The binder covers a mostly helical face of YgiN, a quinol monooxygenase from Sphingobium, along with neighbouring loops and parts of its strands. All structures and binding outcomes here come from computational prediction, and none has been measured in an assay.

Target sequence: MMLTILVTMTVKAEDADEFEAALNALIPLLRKTEPETLRFDCYRVARQDGVYRLLEAYTSREALDFHINNPATEAQRATFKRLLSGPTEVLTLTPLGGK

Starting antibody Fv: VH: QVQLQQSGPGLVKPSQTLSLTCGISGDSISTSGAWWNWLRQSPSRGLEWLGRTYVPLRRINDYAVSMKSRITINPDTSRNQFSLQLNSVTPEDTAVYYCARSVIKYNDFGGPYFDVWGRGTLVTVSS VL: QSVLTQPPSASGTPGQRVTISCSGSSSNIGGFDVNWYQQVPGKPPKLLIYYDDDRPSGVSDRFSGSKSGTSASLAISGLQSEDEADYYCEAWDSSLSGSVFGGGTKLTVL

Predicted starting complex, target first:
């Protein structure tokens, strides 16, 4: 069953540049090592410095579990751990369609 | 209740291959999010992680840098077990060997932790 | 020797509070959570604390963990004779791409 999630990650404003550099390093690693990760779109939330939303889609729950265990992205996940100012929020979404 | 049952010879001669097997009950080697590890413990070096295998979706084998040239870990999904082969052993490889399951907590970036351990197998490398 | 540094021994009397330290670096404790294992002689290690301060089901709340920077601590309150064991800290290390352990602390209950 395909899985679509919305992730919210929050860092201190002074850490935003380092956090974004880690996200930008992560994305090509996902393309190279995670063909089952169908979407990984990252956004800054307007007027909320240090708040990010990630729209993610996976072919299955197994694909999401692989994503969180992928050795190729370990360094970036370590950076996220260090910079996060609070717990990551995750919402599971049911797609309704799009253009 | 998950249990890990180890088997294999307790005595291996230098230069030979150490071979151990870990059977899994109460869980599947194909459980999503679970890694299957080998570790060892000796008085001189303490606890050492040797490597791990991950089965679902895409098989991954990770080996400790110090062990990469000599180690193989193989899952066997039909028997619900995984093996350790360590080539070219010396007396420095004498230790109690453990298999263990590790997991990462969802939505946490803290790394893996070993939540289930086998009983251990003493392997002595001696002529 | 071991990548993480622990005192080789610790002791206390029943009812006391004992702490066991674990020191690492930015590549391990500084970037990843610390796990603690209890090992009774003749038995395998058993998970005691994971992710710095979480307890698995069945582990007494007398055991608690904490972390500051590249150091971690295990605290045991209300010390009991069955707490006599070896205690190991562990964390992932990004430079070694693997789990690293402390040398262990032998706790004696006097």
């Amino acid at each position: 069953m395909m899985l679509t999630i919305l992730v919210t990650m929050t860092v201190k404003a002074e850490d935003a540049d380092e956090f974004e550099a880690a996200l930008n390093a992560l994305i090509p690693l996902l393309r190279k090592t995670e063909p089952e990760t169908l979407r990984f779109d990252c956004y800054r939330v307007a007027r909320q410095d240090g708040v990010y939303r990630l729209l993610e889609a996976y072919t299955s729950r197994e694909a999401l579990d692989f994503h969180i265990n992928n050795p190729a992205t370990e360094a970036q996940r370590a950076t996220f751990k260090r910079l996060l100012s609070g717990p990551t929020e995750v919402l599971t979404l049911t797609p309704l369609g799009g253009k | 209740q998950v249990q890990l049952q180890q088997s294999g010879p307790g005595l291996v001669k230098p230069s030979q291959t150490l071979s151990l097997t870990c059977g899994i009950s109460g869980d599947s080697i194909s459980t999503s999010g679970a890694w299957w590890n080998w570790l060892r413990q000796s008085p001189s070096r303490g606890l050492e992680w040797l490597g791990r295998t991950y089965v679902p979706l895409r098989r991954i084998n990770d080996y400790a840098v110090s062990m990469k040239s000599r180690i193989t870990i193989n899952p066997d999904t039909s028997r619900n077990q995984f093996s350790l082969q360590l080539n070219s052993v010396t007396p420095e490889d004498t230790a109690v060997y453990y298999c263990a399951r590790s997991v990462i907590k969802y939505n946490d970036f803290g790394g893996p932790y070993f939540d289930v351990w086998g009983r251990g197998t003493l392997v002595t490398v001696s002529s | 020797q071991s990548v993480l540094t622990q005192p080789p021994s610790a002791s206390g009397t029943p009812g006391q509070r004992v702490t066991i330290s674990c020191s690492g670096s930015s590549s391990n404790i500084g970037g990843f959570d610390v796990n603690w294992y209890q090992q009774v002689p003749g038995k395998p290690p058993k998970l005691l604390i994971y992710y710095d301060d979480d307890r698995p089901s069945g582990v007494s709340d007398r055991f608690s963990g904490s972390k500051s920077g590249t150091s971690a601590s295990l605290a045991i309150s209300g010390l009991q004779s069955e707490d006599e064991a070896d205690y190991y800290c562990e964390a992932w290390d990004s430079s070694l791409s693997g789990s690293v352990f402390g040398g262990g602390t032998k706790l004696t209950v006097l």

Numbering runs sequentially along each chain. Binder residues carry the label VH or VL, and unlabelled residues belong to the target. Each step mutates the baseline, the best design so far, and is compared with it.

## Step 1: VH F109A and VL F32N

VH F109, in CDR-H3, sits among M9, R77, F80, K81 and L84, while VL F32, in CDR-L1, rests against A78. With VH F109A and VL F32N, the design is a far poorer predicted binder. It cannot be placed reliably on the target, so no new contacts can be read. Losing both aromatic rings probably removes too much nonpolar surface, though their shares are not separated.

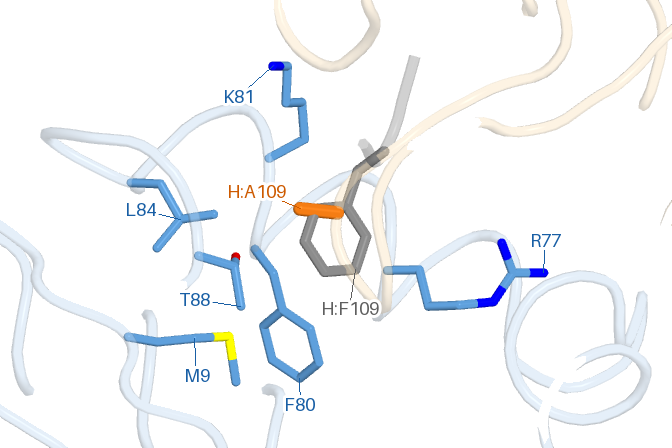
VH F109A is shown with the old side chain in gray, the new one in orange, and target residues M9, R77, F80, K81, L84 and T88 in blue. The close-ups each come from a single predicted structure, whose polar contacts are dashed; the text counts only contacts that most of the models share.

## Step 2: VH F109G

VH F109G alone takes the ring out of the patch around M9, F80 and L84. The mutation is predicted to impair binding. Glycine only grazes R77 and K81, which suggests that the patch benefits from a side chain long enough to cover it. A more flexible loop may add to the cost.

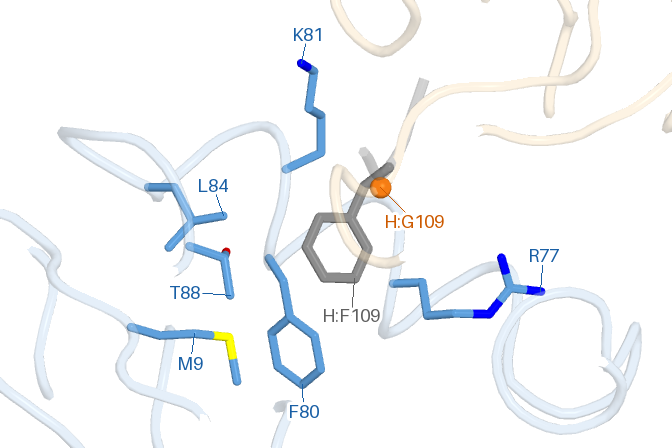
VH F109G is shown with target residues M9, R77, F80, K81, L84 and T88.

## Step 3: VH I60A

VH I60A shortens a CDR-H2 isoleucine that lies against F66 and P71. The result is a much poorer predicted binder, with no dependable bound arrangement. Alanine is probably too short to span these nonpolar residues as the branched isoleucine does.

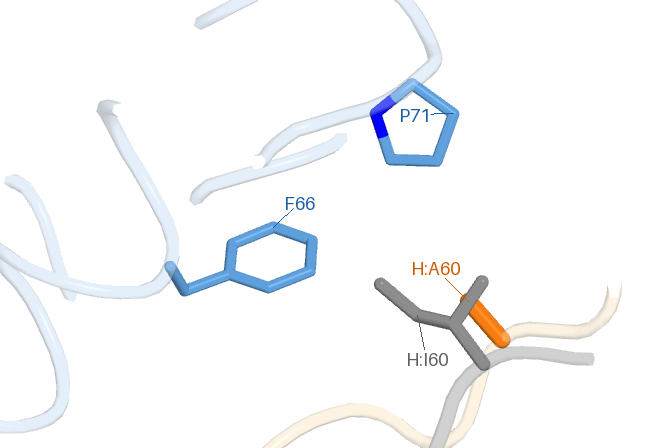
VH I60A appears beside target residues F66 and P71.

## Step 4: VH I104T and VL F32N

VH I104T alters a CDR-H3 residue touching N69, and VL F32N removes the ring next to A78. Predicted binding is about the same, and the starting design remains the baseline. The threonine brushes I68 and N69, while the asparagine has no lasting contact. The A78 contact appears dispensable here, which hints that VH F109A drives much of the loss in step 1.

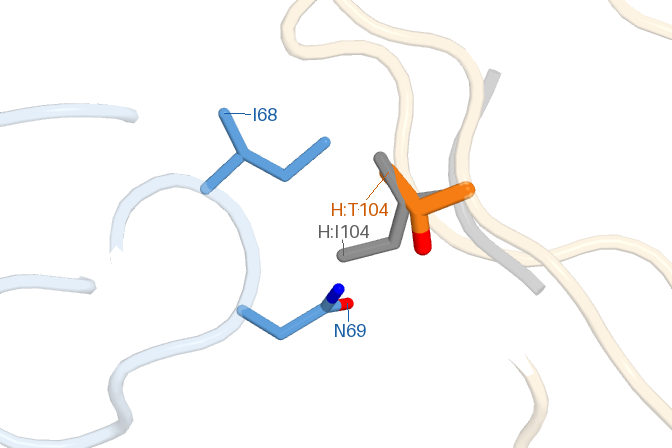
VH I104T is shown with target residues I68 and N69.

## Step 5: VH G33A/R59Q

VH G33A/R59Q changes a CDR-H1 glycine that skims D65 and N69 and a CDR-H2 arginine with no consistent target contact. The pair is predicted to improve binding and becomes the baseline.

VH A33 now rests on D65, while VH S32 loses its hydrogen bond and packing there. VH Y54 gains contact with N69, and VH I104 with I68. The added methyl may settle the loops against the helix. VH Q59 makes no regular contact, but removing a charge could act indirectly, so the credit stays with the pair.

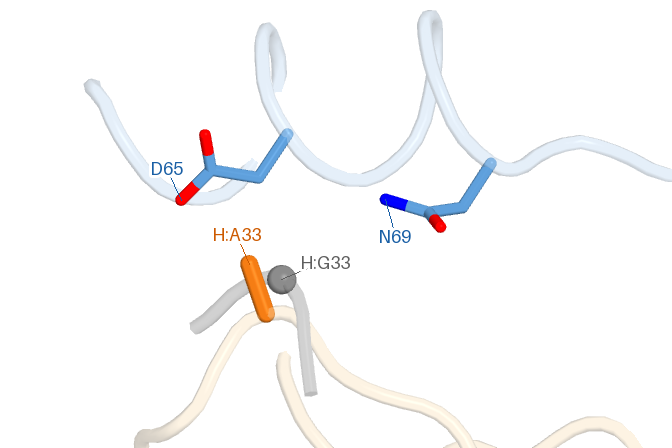
VH G33A is shown with target residues D65 and N69.

## Step 6: VH Y106E/F109E

VH Y106E/F109E puts two acids into CDR-H3. In the baseline, VH Y106 touches L64 and I68, and VH F109 fills its patch, now including T88. Predicted binding hardly moves, and neither mutation is kept.

VH E106 forms a salt bridge with R61, VH E109 still lies against M9, F80 and K81, and VH D108 gains a salt bridge to K81. The new charge pairs plausibly offset the lost aromatic packing.

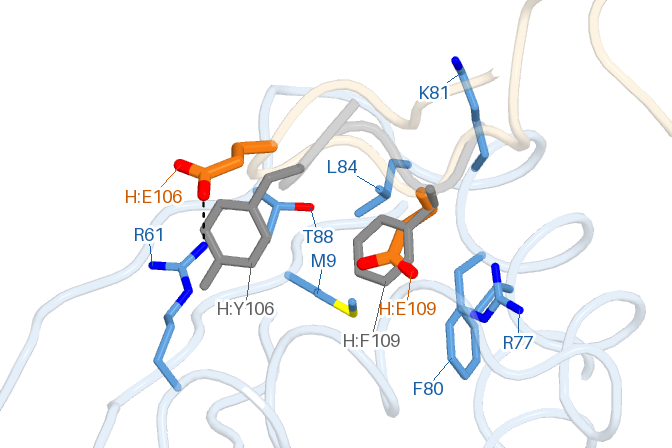
VH Y106E/F109E is shown with target residues including M9, R61, F80 and K81.

## Step 7: VH Y54L and VL F32G

VH Y54L replaces a CDR-H2 tyrosine set against F66 and N69, and VL F32G deletes the side chain at A78. Together they are predicted to impair binding severely. Leucine keeps N69 but loses F66, glycine has no stable contact, and VH I104 leaves I68. Since step 4 tolerates losing the VL ring, the missing aromatic contact with F66 is the likelier cause, although glycine could also unsettle CDR-L1.

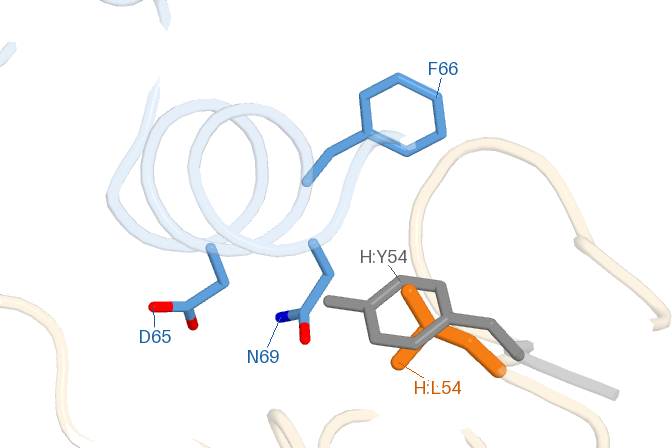
VH Y54L appears with target residues D65, F66 and N69.

## Step 8: VH R58T

VH R58, in CDR-H2, forms a salt bridge with E36, hydrogen bonds to the T33 backbone and leans on P35 and F66. VH R58T makes a far poorer predicted binder. Only the F66 contact survives. Threonine presumably lacks both the reach and the positive charge to engage the loop around E36.

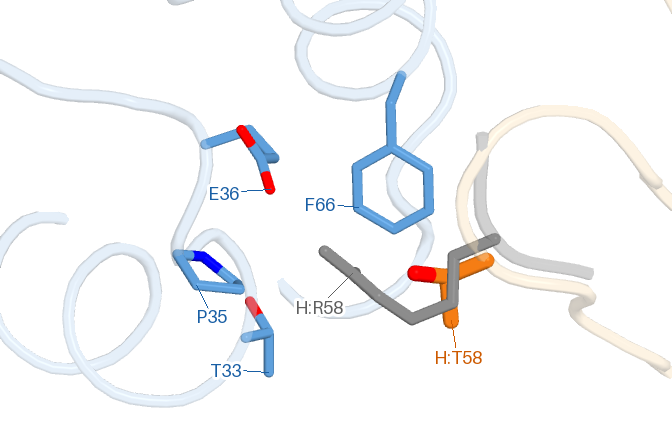
VH R58T is shown with target residues T33, P35, E36 and F66.

## Step 9: VH R58Y/F109E

VH R58Y/F109E exchanges the arginine that engages T33, P35, E36 and F66, along with the phenylalanine in the M9 and F80 patch. Predicted binding is greatly impaired, and the complex is too uncertain to assign contacts. Steps 6 and 8 point toward the lost arginine, whose charge tyrosine cannot supply. However, VH F109E lacks its earlier partner mutation and may contribute.

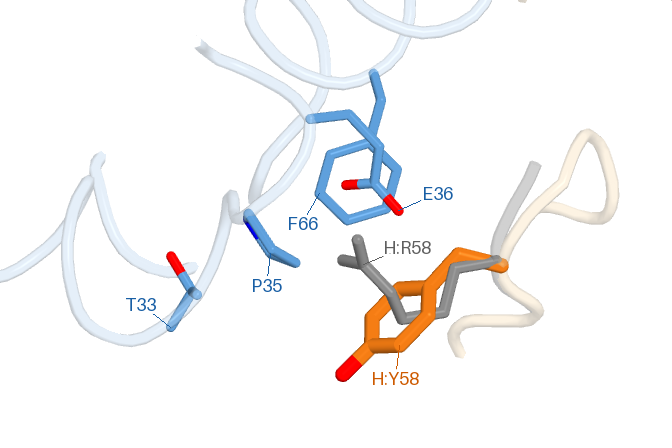
VH R58Y, laid onto the earlier design's pose, is shown with target residues T33, P35, E36 and F66.

## Step 10: VH N107Y

VH N107Y enlarges a CDR-H3 residue that only just reaches T88 and V90. The variant is a comparable predicted binder, so the baseline stands. Tyrosine contacts I5, V7, T88 and V90 and hydrogen bonds to E56, and the VH L57 backbone bonds to E62. Meanwhile VH R58 loses P35 and VH I104 loses I68. Those losses, or the cost of burying a hydroxyl, may cancel the gains.

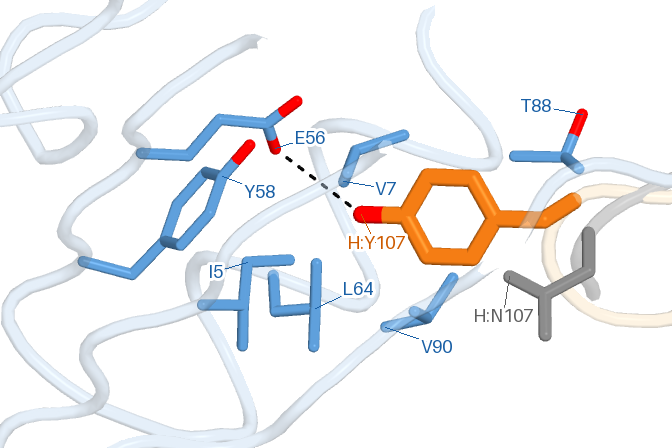
VH N107Y is shown with target residues including I5, V7, E56, T88 and V90.

## Step 11: VH N107F

VH N107F replaces the same asparagine, with its faint contacts to T88 and V90. This is a better predicted binder and is carried forward.

The ring nestles among I5, V7, I68, T88 and V90, and its backbone hydrogen bonds to T88. The shifts elsewhere match step 10, with an added salt bridge from VH D108 to K81. Phenylalanine differs from tyrosine only by the hydroxyl, so this largely hydrophobic strand surface seems to prefer a wholly nonpolar ring.

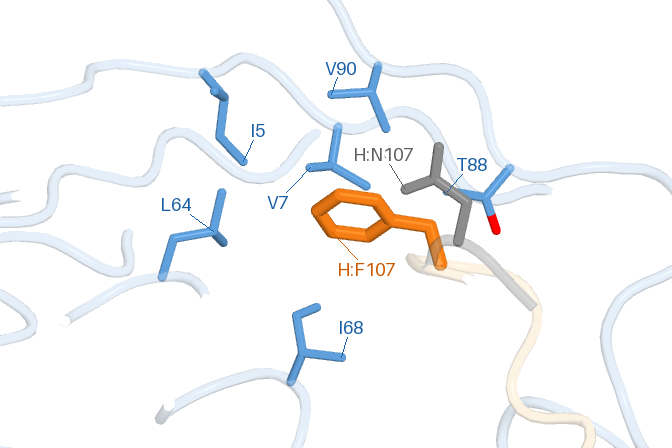
VH N107F is shown with target residues I5, V7, L64, I68, T88 and V90.

## Step 12: VH L57V/F107H

VH L57V/F107H shortens a CDR-H2 leucine touching E36, E62 and F66, and swaps out the ring beside I5, V7 and V90. The pair is predicted to impair binding sharply. Valine loses E36 and the backbone bond to E62, histidine retains only V90, and VH Y106 lets go of D65. A smaller, polar ring likely suits the strands poorly, but either mutation could account for the drop.

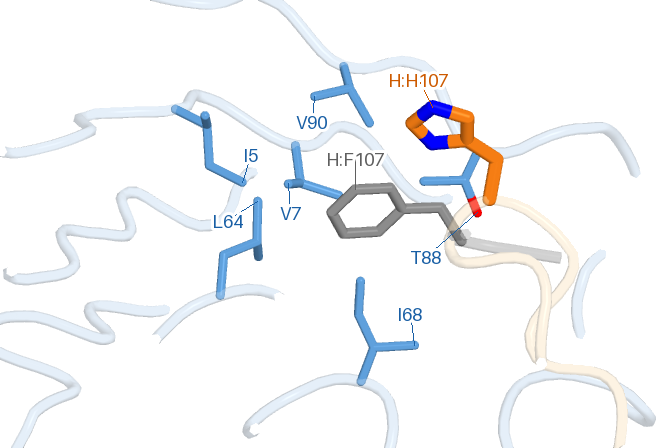
VH F107H appears with target residues I5, V7, L64, I68, T88 and V90.

## Step 13: VH Y106P/D108S

VH Y106P/D108S removes a tyrosine that hydrogen bonds to D65 and touches I68, and an aspartate that holds K81 through a salt bridge and a backbone hydrogen bond. Predicted binding is essentially unchanged, and the baseline stays. Proline keeps I68, and serine has only a glancing contact with K81. These polar bonds may add little net benefit, or new packing elsewhere against A63, P35 and N69 may compensate.

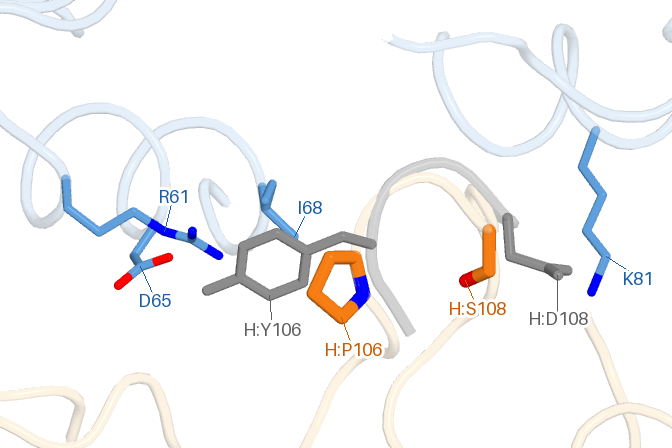
VH Y106P/D108S is shown with target residues R61, D65, I68 and K81.

## Step 14: VL G31T

VL G31T adds a side chain to a CDR-L1 glycine that lightly brushes K81. It is predicted neither to improve nor to impair binding appreciably, and is not kept. Threonine reaches A78, but, as in step 4, contact with this small residue seems to matter little.

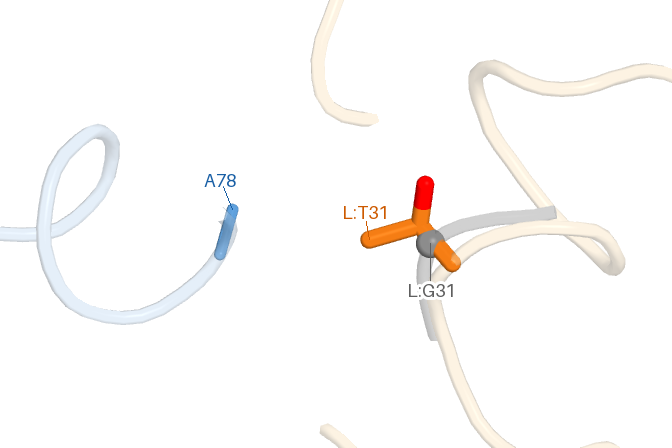
VL G31T is shown beside target residue A78.

## Step 15: VH D108S and VL W92L

VH D108S removes the aspartate paired with K81, and VL W92L replaces a CDR-L3 tryptophan that lies against E74 and hydrogen bonds to it. The combination is a better predicted binder and becomes the baseline.

Leucine stays against E74 without the hydrogen bond, and serine scarcely meets K81. These local changes do not explain the gain. The binder may sit differently: VH L57 gains A63, VH R58 gains P35 and VH I104 gains I68, while some contacts with E62 and D65 go. Neither mutation is tested alone.

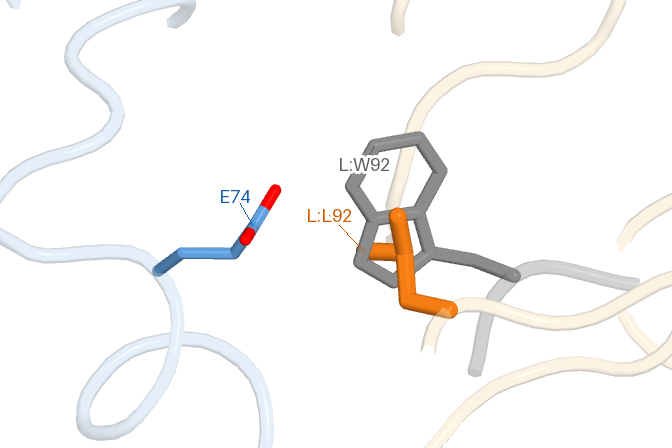
VL W92L is shown beside target residue E74.

## Step 16: VH I104G

VH I104G strips away the side chain lying across I68 and N69. The design is a poorer predicted binder. Glycine makes no persistent contact, and a new salt bridge from VH R52 to E74 does not make up the difference. With threonine tolerated in step 4, a branched side chain may serve both to touch the helix and to restrain CDR-H3.

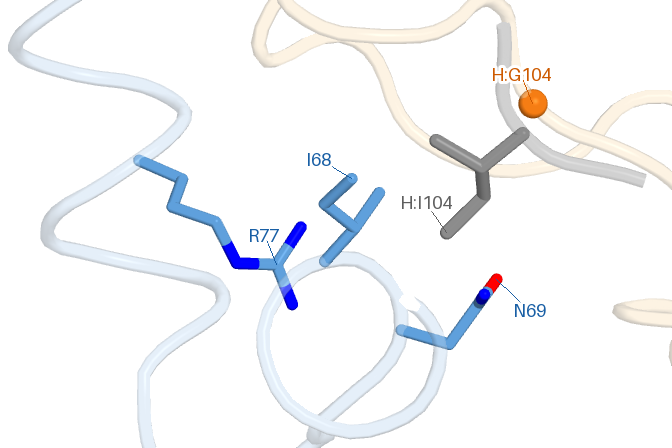
VH I104G is shown with target residues I68, N69 and R77.

## The resulting design

The best design is that of step 15, carrying VH G33A/R59Q/N107F/D108S and VL W92L. It is a far better predicted binder than the start, and its interface is modelled with confidence.

Final sequence: VH: QVQLQQSGPGLVKPSQTLSLTCGISGDSISTSAAWWNWLRQSPSRGLEWLGRTYVPLRQINDYAVSMKSRITINPDTSRNQFSLQLNSVTPEDTAVYYCARSVIKYFSFGGPYFDVWGRGTLVTVSS VL: QSVLTQPPSASGTPGQRVTISCSGSSSNIGGFDVNWYQQVPGKPPKLLIYYDDDRPSGVSDRFSGSKSGTSASLAISGLQSEDEADYYCEALDSSLSGSVFGGGTKLTVL

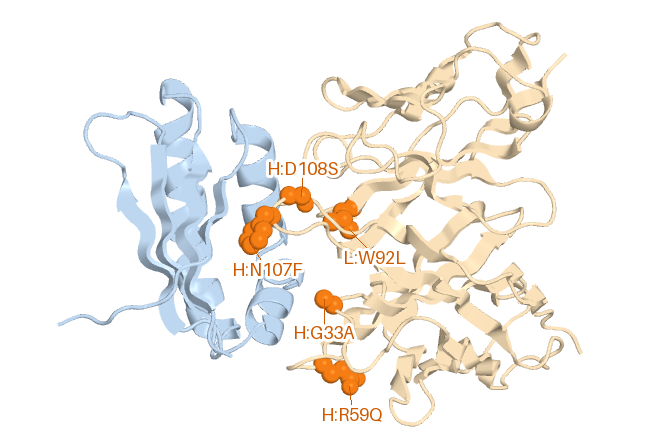
The whole final complex is shown with the target in pale blue, the binder in pale orange and the side chains that differ from the start as orange spheres.

## What the target wants

The predictions favor an interface carried mainly by VH. In CDR-H2, they favor a long, positive arginine at VH 58 to pair with E36, and substantial side chains around F66: isoleucine at VH 60 and, on evidence from paired mutations only, tyrosine at VH 54 and leucine at VH 57. VH W35 hydrogen bonds to N69, but its importance is untested.

In CDR-H3, they favor a branched residue at VH 104 and a nonpolar ring at VH 107, which ends up against I5, L64 and V90. VH 109 needs enough length to reach M9 and F80. Phenylalanine serves, and glutamate is tolerated alongside VH Y106E.

VH 106, VH 108, VL 31 and VL 32 appear more forgiving, and alanine at VH 33 and leucine at VL 92 each belong to a favorable pair. The predictions argue against shrinking the CDR-H2 contacts, removing the charge at VH 58, or placing glycine at VH 104 or VH 109. They also give no reason to chase hydrogen bonds for their own sake, since a design can gain some without benefit or lose some and still be a better predicted binder.